The target is a DUF2490 domain-containing protein from Flavobacteriaceae.

Target sequence: MKKRYAFLVICLLAISVSFGQNRYQVGTLPTLNISKSLNNNWQLNFKSEFRQLFKEGITNSTQNSGYDYVHTDAAFVVSKKVGLNNKLAGGFLLRFTNKDVIKRSIQQFTIINTLSNYRLGHRFASDQTFESDQDMQLRLRYRLTFDLPLNGQTVDAQEWYFKISNEYLNIFESKDYDLELRLSPTLGYVFTDNNKLELGLEYRTNDFVNNNTRNRYWLTIGWYLSL

Starting minibinder sequence: DDDDYFYGSKKSKGPYGYEDATKEDTIEAIIVLSIFLADALQALLYYIKKLKDGKDDKDYLLLAIGYHAALSAFFAINLIMAIKQYEKHLENE

All structures and binding outcomes described here are computed predictions, not measurements.

D2S+D4S+A43Y is set against the starting design, the first running best, and predicted binding favors the running best by a wide margin. The serines give up salt bridges to target K47 and K196. In the binder's first helix, Y43 keeps the alanine's contact with target Y69 and also reaches F50, Q52 and Y67, while the binder shifts position. Lost charge pairing, added bulk or both may be responsible.

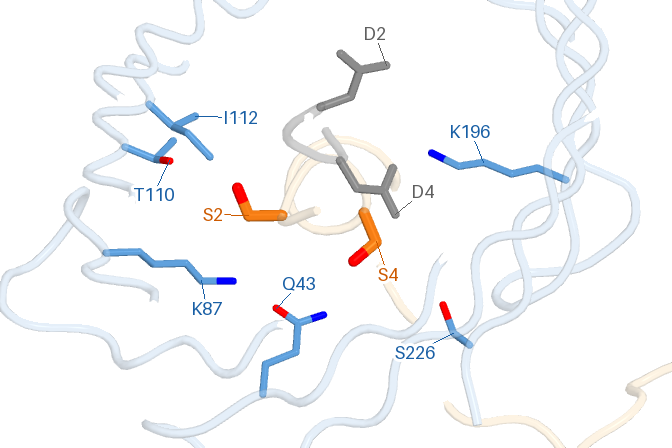
D2S+D4S near target K87 and K196, with the earlier binder superposed on the new pose, old side chains in gray, new ones in orange and target residues in blue. Each close-up shows one of several predicted models, with close polar atoms joined by dashes; only those that persist from model to model count as bonds in the text.

Y47L is predicted to bind far worse than the running best. The tyrosine, in the first helix, both rests against and hydrogen-bonds to target Y69, F96 and T97, the latter two through their backbone. Leucine lacks the ring and hydroxyl, a plausible cause, although the variant cannot be placed reliably on the target.

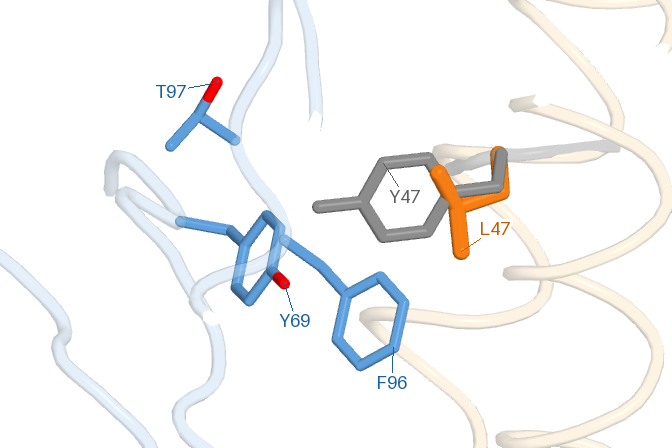
Y47L superposed on the earlier pose, beside target Y69, F96 and T97.

In the model, Y16L+Q42W+Y47W appears to compromise binding severely. Binder loop residue L16 gains contacts with target N195 and L225, but W42 loses the glutamine's hydrogen bond to target Y67. Binder W47 preserves the packing and the bond to target Y69, yet drops the backbone bonds to F96 and T97. Larger rings may be poor substitutes for these polar contacts.

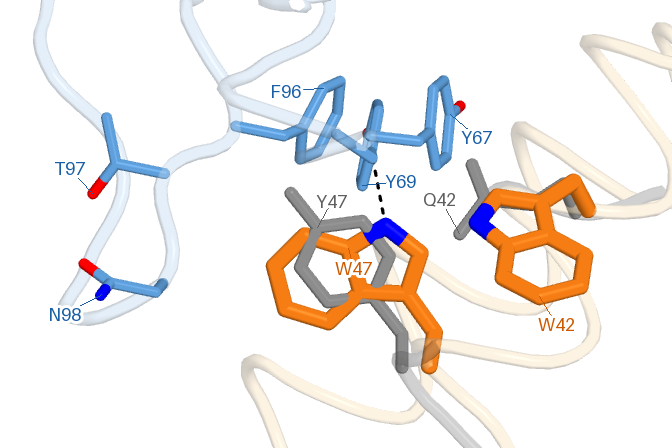
Q42W+Y47W among target Y67, Y69, F96 and T97.

The F6S+S9K+A43S variant underperforms the running best in predicted binding. Serine at binder loop position 6 loses the ring's packing against target K196, Y224 and S226, whereas the binder's K9 still only grazes target D193 and its S43 still meets target Y69. The lost packing is the most visible change, though not necessarily the cause.

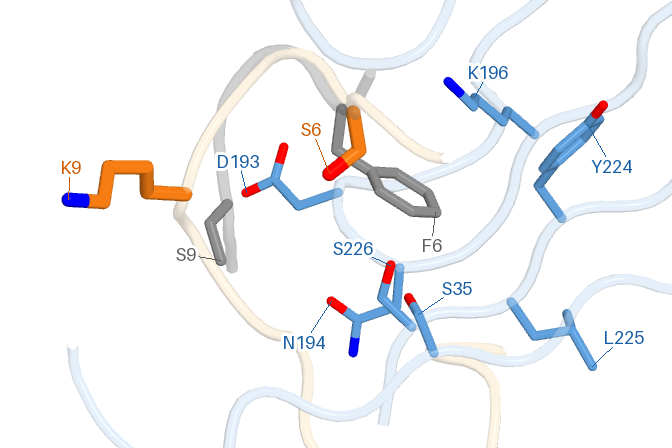
F6S+S9K near target D193, K196, Y224 and S226.

Between D3Y and the running best, the prediction is a tie. This binder loop residue exchanges contact with target T110 for I112, G121 and R143, so the ring finds a different surface without evident benefit. The mutation is not kept.

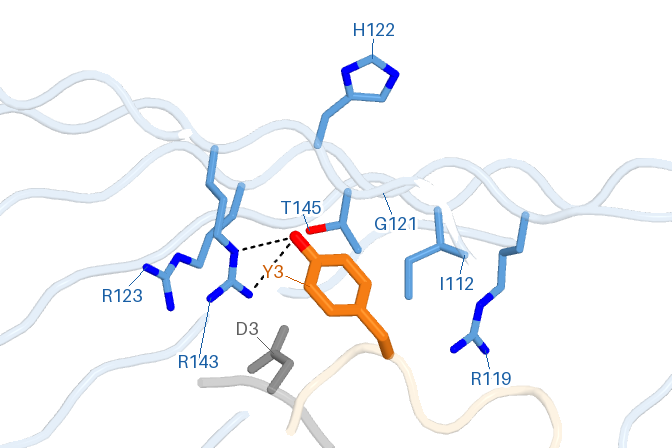
D3Y near target I112, G121 and R143, with the earlier binder superposed on the new pose.

L33A is computed to bind better and becomes the running best. In the first helix, leucine presses against target W223, which alanine only brushes. Elsewhere, binder L71 gains contact with target S48, and binder Y60 trades a backbone hydrogen bond at target N98 for one at D100. The smaller side chain may let the helices settle more comfortably.

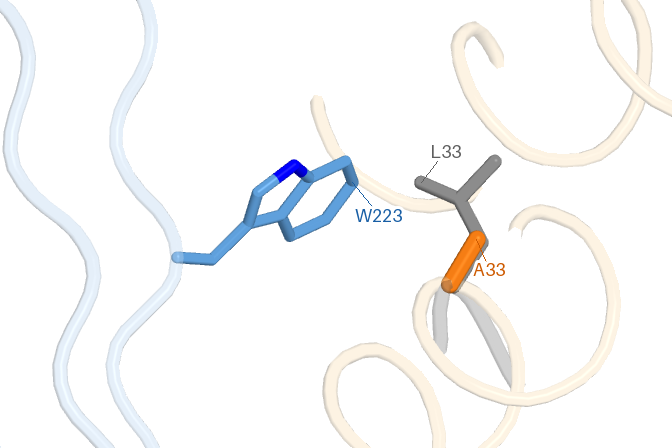
L33A beside target W223.

F6G+S9K+H68V appears to weaken predicted binding greatly. Both loop positions make only marginal contact before and after. In the second helix, however, H68 hydrogen-bonds to target T72 and lies against T72 and F96, whereas valine holds no stable contact. Binder Y47 also turns its hydrogen bonding from target Y69 toward T72. Loss of the histidine is the likeliest explanation, though it is not isolated.

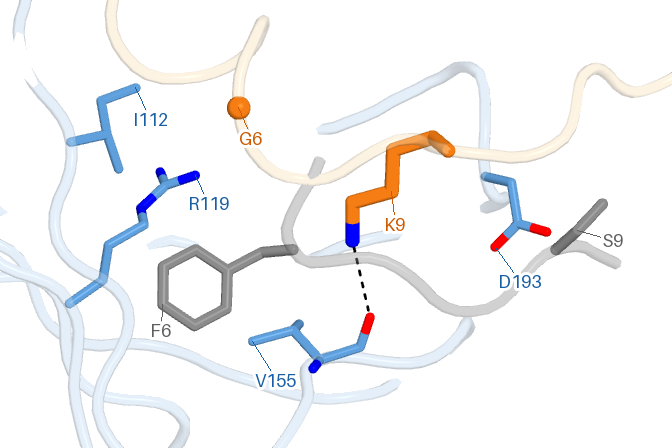
F6G+S9K near target R119, V155 and D193, with the earlier binder overlaid on the new pose.

Modelled binding of Y18F+D39S+Y67F parallels that of the running best, which is retained. Binder position 18 remains peripheral, and S39 keeps the aspartate's hydrogen bond to target Q52. Binder F67 loses the bond to target S48 but still packs against F46, A74 and F96, suggesting that the ring matters more than the hydroxyl.

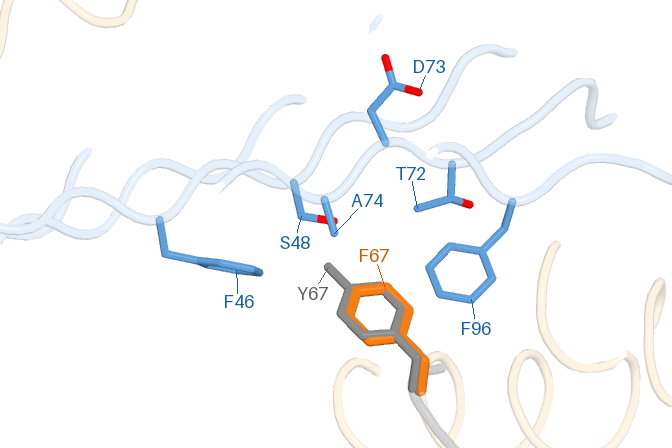
Binder Y67F among target F46, S48, A74 and F96.

For F6D+K10F+H68L, the predicted advantage lies heavily with the running best. The two loop positions stay at the fringe of the interface, while L68 only skims target F50 and T72, and the pose shifts. Like valine, leucine cannot supply the histidine's hydrogen bond to target T72, which again suggests a need for polarity here.

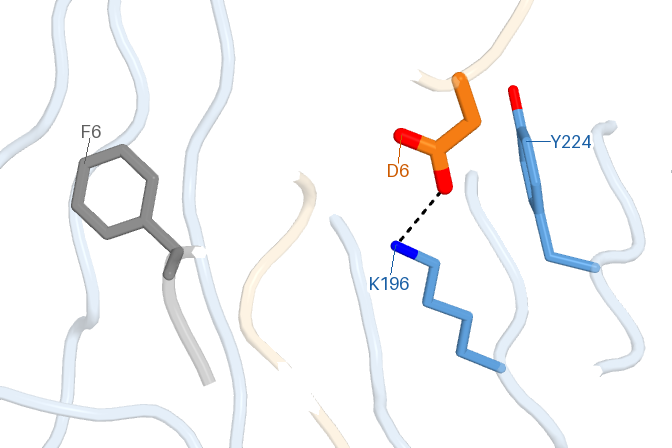
F6D near target K196 and Y224, with the earlier binder superposed on the new pose.

F36L is predicted to be equivalent to the running best and is not adopted. In the first helix, phenylalanine spans target P30, T31, L32, I221 and W223, while leucine retains only P30 and W223. Hydrophobic cover of that smaller patch seems sufficient.

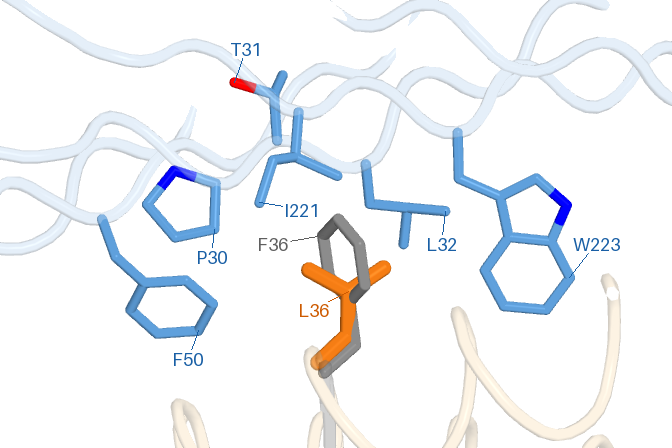
F36L against target P30, T31, L32, I221 and W223.

F6D alone appears neutral in the model, leaving the running best unchanged. A ring that hardly reaches target R119, D147 and V155 gives way to a salt bridge with K196, whose benefit may be offset by the cost of stripping water from the charges. This points to K10F, H68L or the combination as the source of the earlier loss with F6D+K10F+H68L.

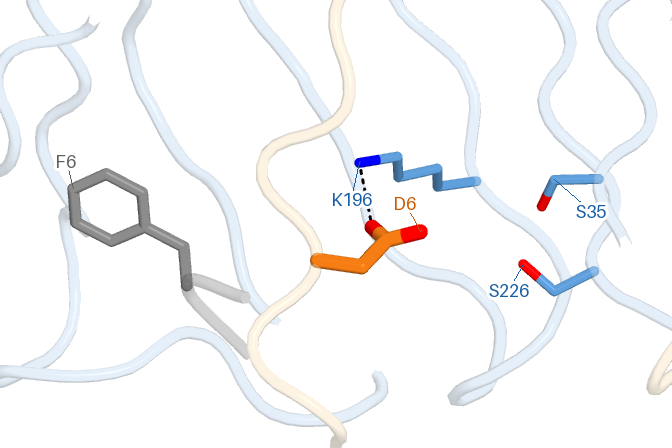
F6D near target S35, K196 and S226, with the earlier binder overlaid on the new pose.

The K10F+Y16F+Y60D variant falls short of the running best in predicted binding. The binder's F10 remains marginal, and its F16 adds packing against target L225 and L227. In the second helix, Y60 lies along target K99, D100 and V101 and bonds to the backbone of T97 and D100, whereas aspartate engages only V101. Reduced coverage, or a negative charge near target D100, may explain the decline.

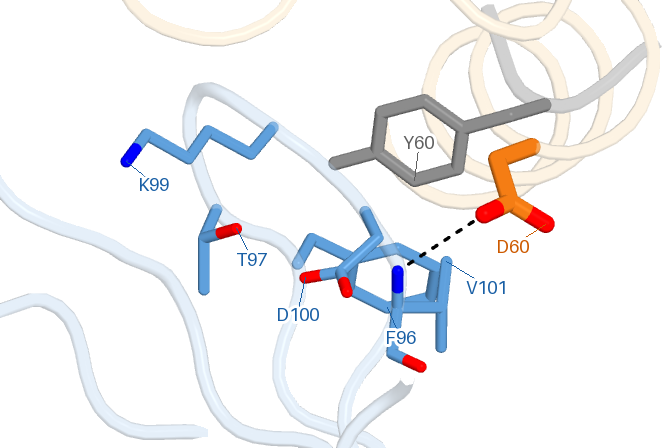
Y60D beside target T97, K99, D100 and V101.

E28V holds the predicted advantage over the running best and is carried forward. Near the start of the first helix, glutamate scarcely contacts target Y189, whereas valine packs against F191. A compact nonpolar side chain probably suits this aromatic surface better than a carboxylate.

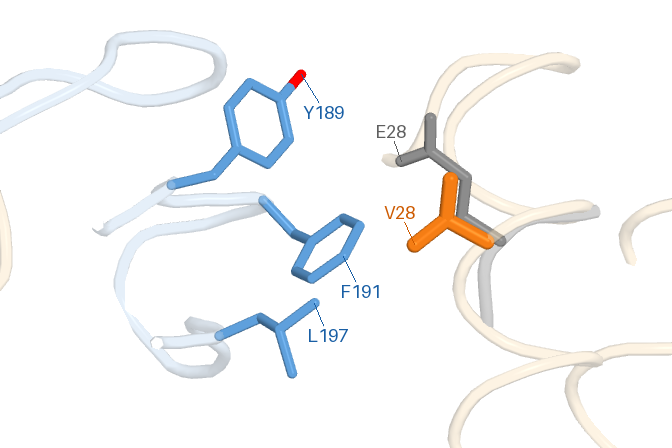
E28V near target Y189, F191 and L197.

Y16F+A29L+V32L is computed to bind better and becomes the running best. Binder F16 keeps contact with target L225 and L227, adding S226 and a backbone hydrogen bond to N195. Binder L29 reaches target F191, where alanine had no lasting contact, and binder L32, like valine, lies against target L197 and W223. Fuller hydrophobic coverage is a reasonable interpretation, but no single mutation can be credited.

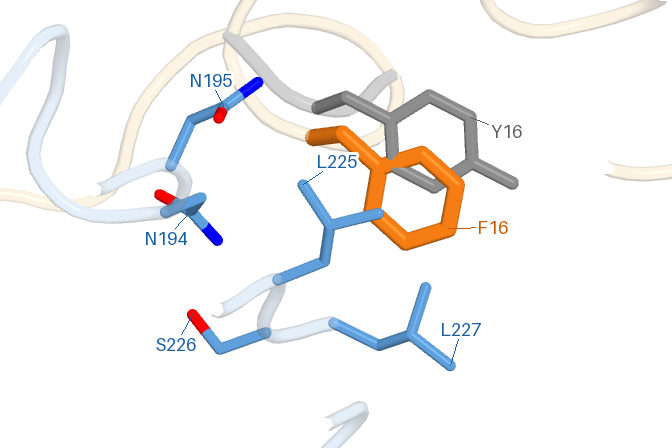
Y16F beside target N195, L225, S226 and L227.

D3M appears to leave predicted binding unchanged and is not kept. Neither aspartate nor methionine at this binder loop position contacts the target consistently, so the added hydrophobicity seems to have no partner.

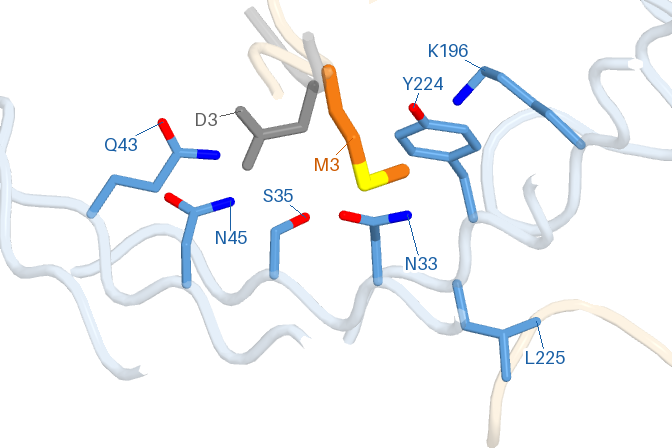
D3M with target S35, Q43, K196 and Y224.

The F6Y variant matches the running best in expected binding and does not replace it. Phenylalanine now rests against target D193 and K196, whereas tyrosine finds no stable contact. That packing seems to contribute little, consistent with the neutral result for F6D.

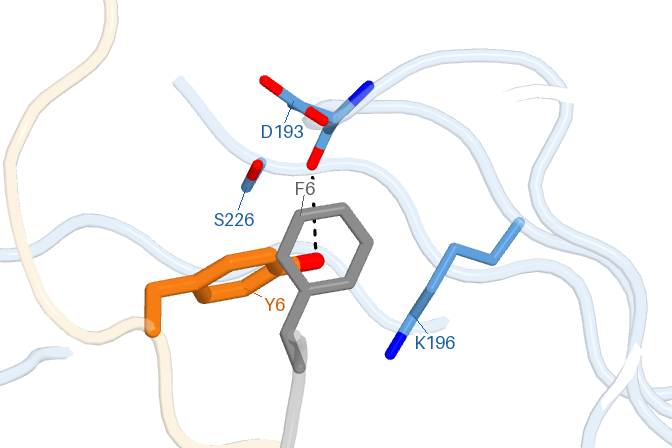
F6Y near target D193, K196 and S226, with the earlier binder superposed on the new pose.

Y5Q+F6M+F36W against the running best is a predicted tie, and the mutations are not retained. Binder Q5 loses the tyrosine's packing against target I112, R119, G121 and D147, while binder M6 moves from target D193 and K196 to I112. Binder W36 keeps most of the phenylalanine's contacts and adds a hydrogen bond to the backbone of target T31. Gains and losses may cancel, or each may be small.

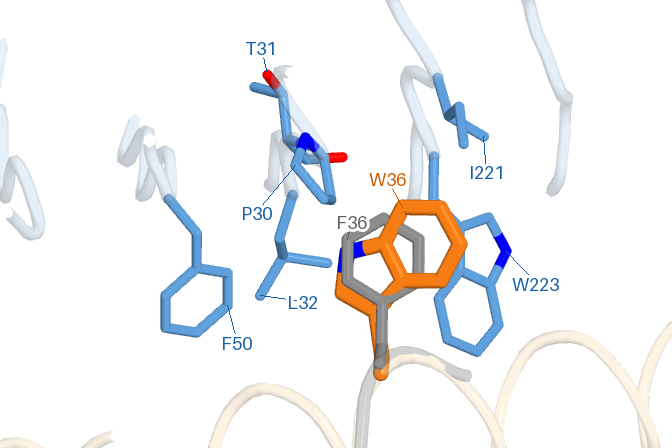
F36W against target P30, T31, I221 and W223.

The best design overall carries Y16F+E28V+A29L+V32L+L33A. Its interface is modelled with confidence, and it is predicted to bind far better than the starting design.

Final sequence: DDDDYFYGSKKSKGPFGYEDATKEDTIVLIILASIFLADALQALLYYIKKLKDGKDDKDYLLLAIGYHAALSAFFAINLIMAIKQYEKHLENE

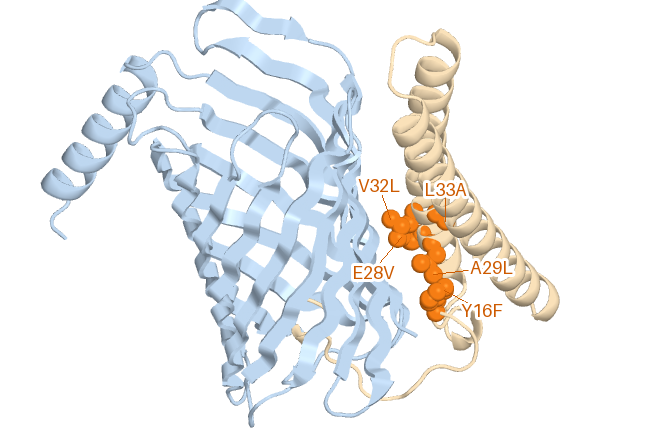
The final complex, with the target in pale blue, the binder in pale orange and the side chains that differ from the start as orange spheres.

The predictions favor a binder whose helices lay nonpolar side chains across the target's strands. The binder's V28 and L29 cover target F191, and its L32 meets target L197 and W223. Beside that tryptophan, alanine is preferred to leucine at binder position 33, while position 36 accepts phenylalanine or leucine. Binder L71, F74 and F75 extend this surface but are untested, and the ring at binder position 67 appears to manage without its hydroxyl.

Around target Y69, T72 and F96 through V101, the predictions favor side chains that both pack and hydrogen-bond, namely binder Y47, Y60 and H68, although only Y47 is tested alone. In the binder's loop, F16 covers target L225 and L227, while single mutations at positions 3 and 6 make little difference. Leucine at binder position 47 is the clearest thing to avoid. On the weaker evidence of combined mutations, the predictions also disfavor aliphatic residues at 68, aspartate at 60, tryptophans at 42 and 47, and a bulky residue at 43 together with loss of the aspartates at 2 and 4.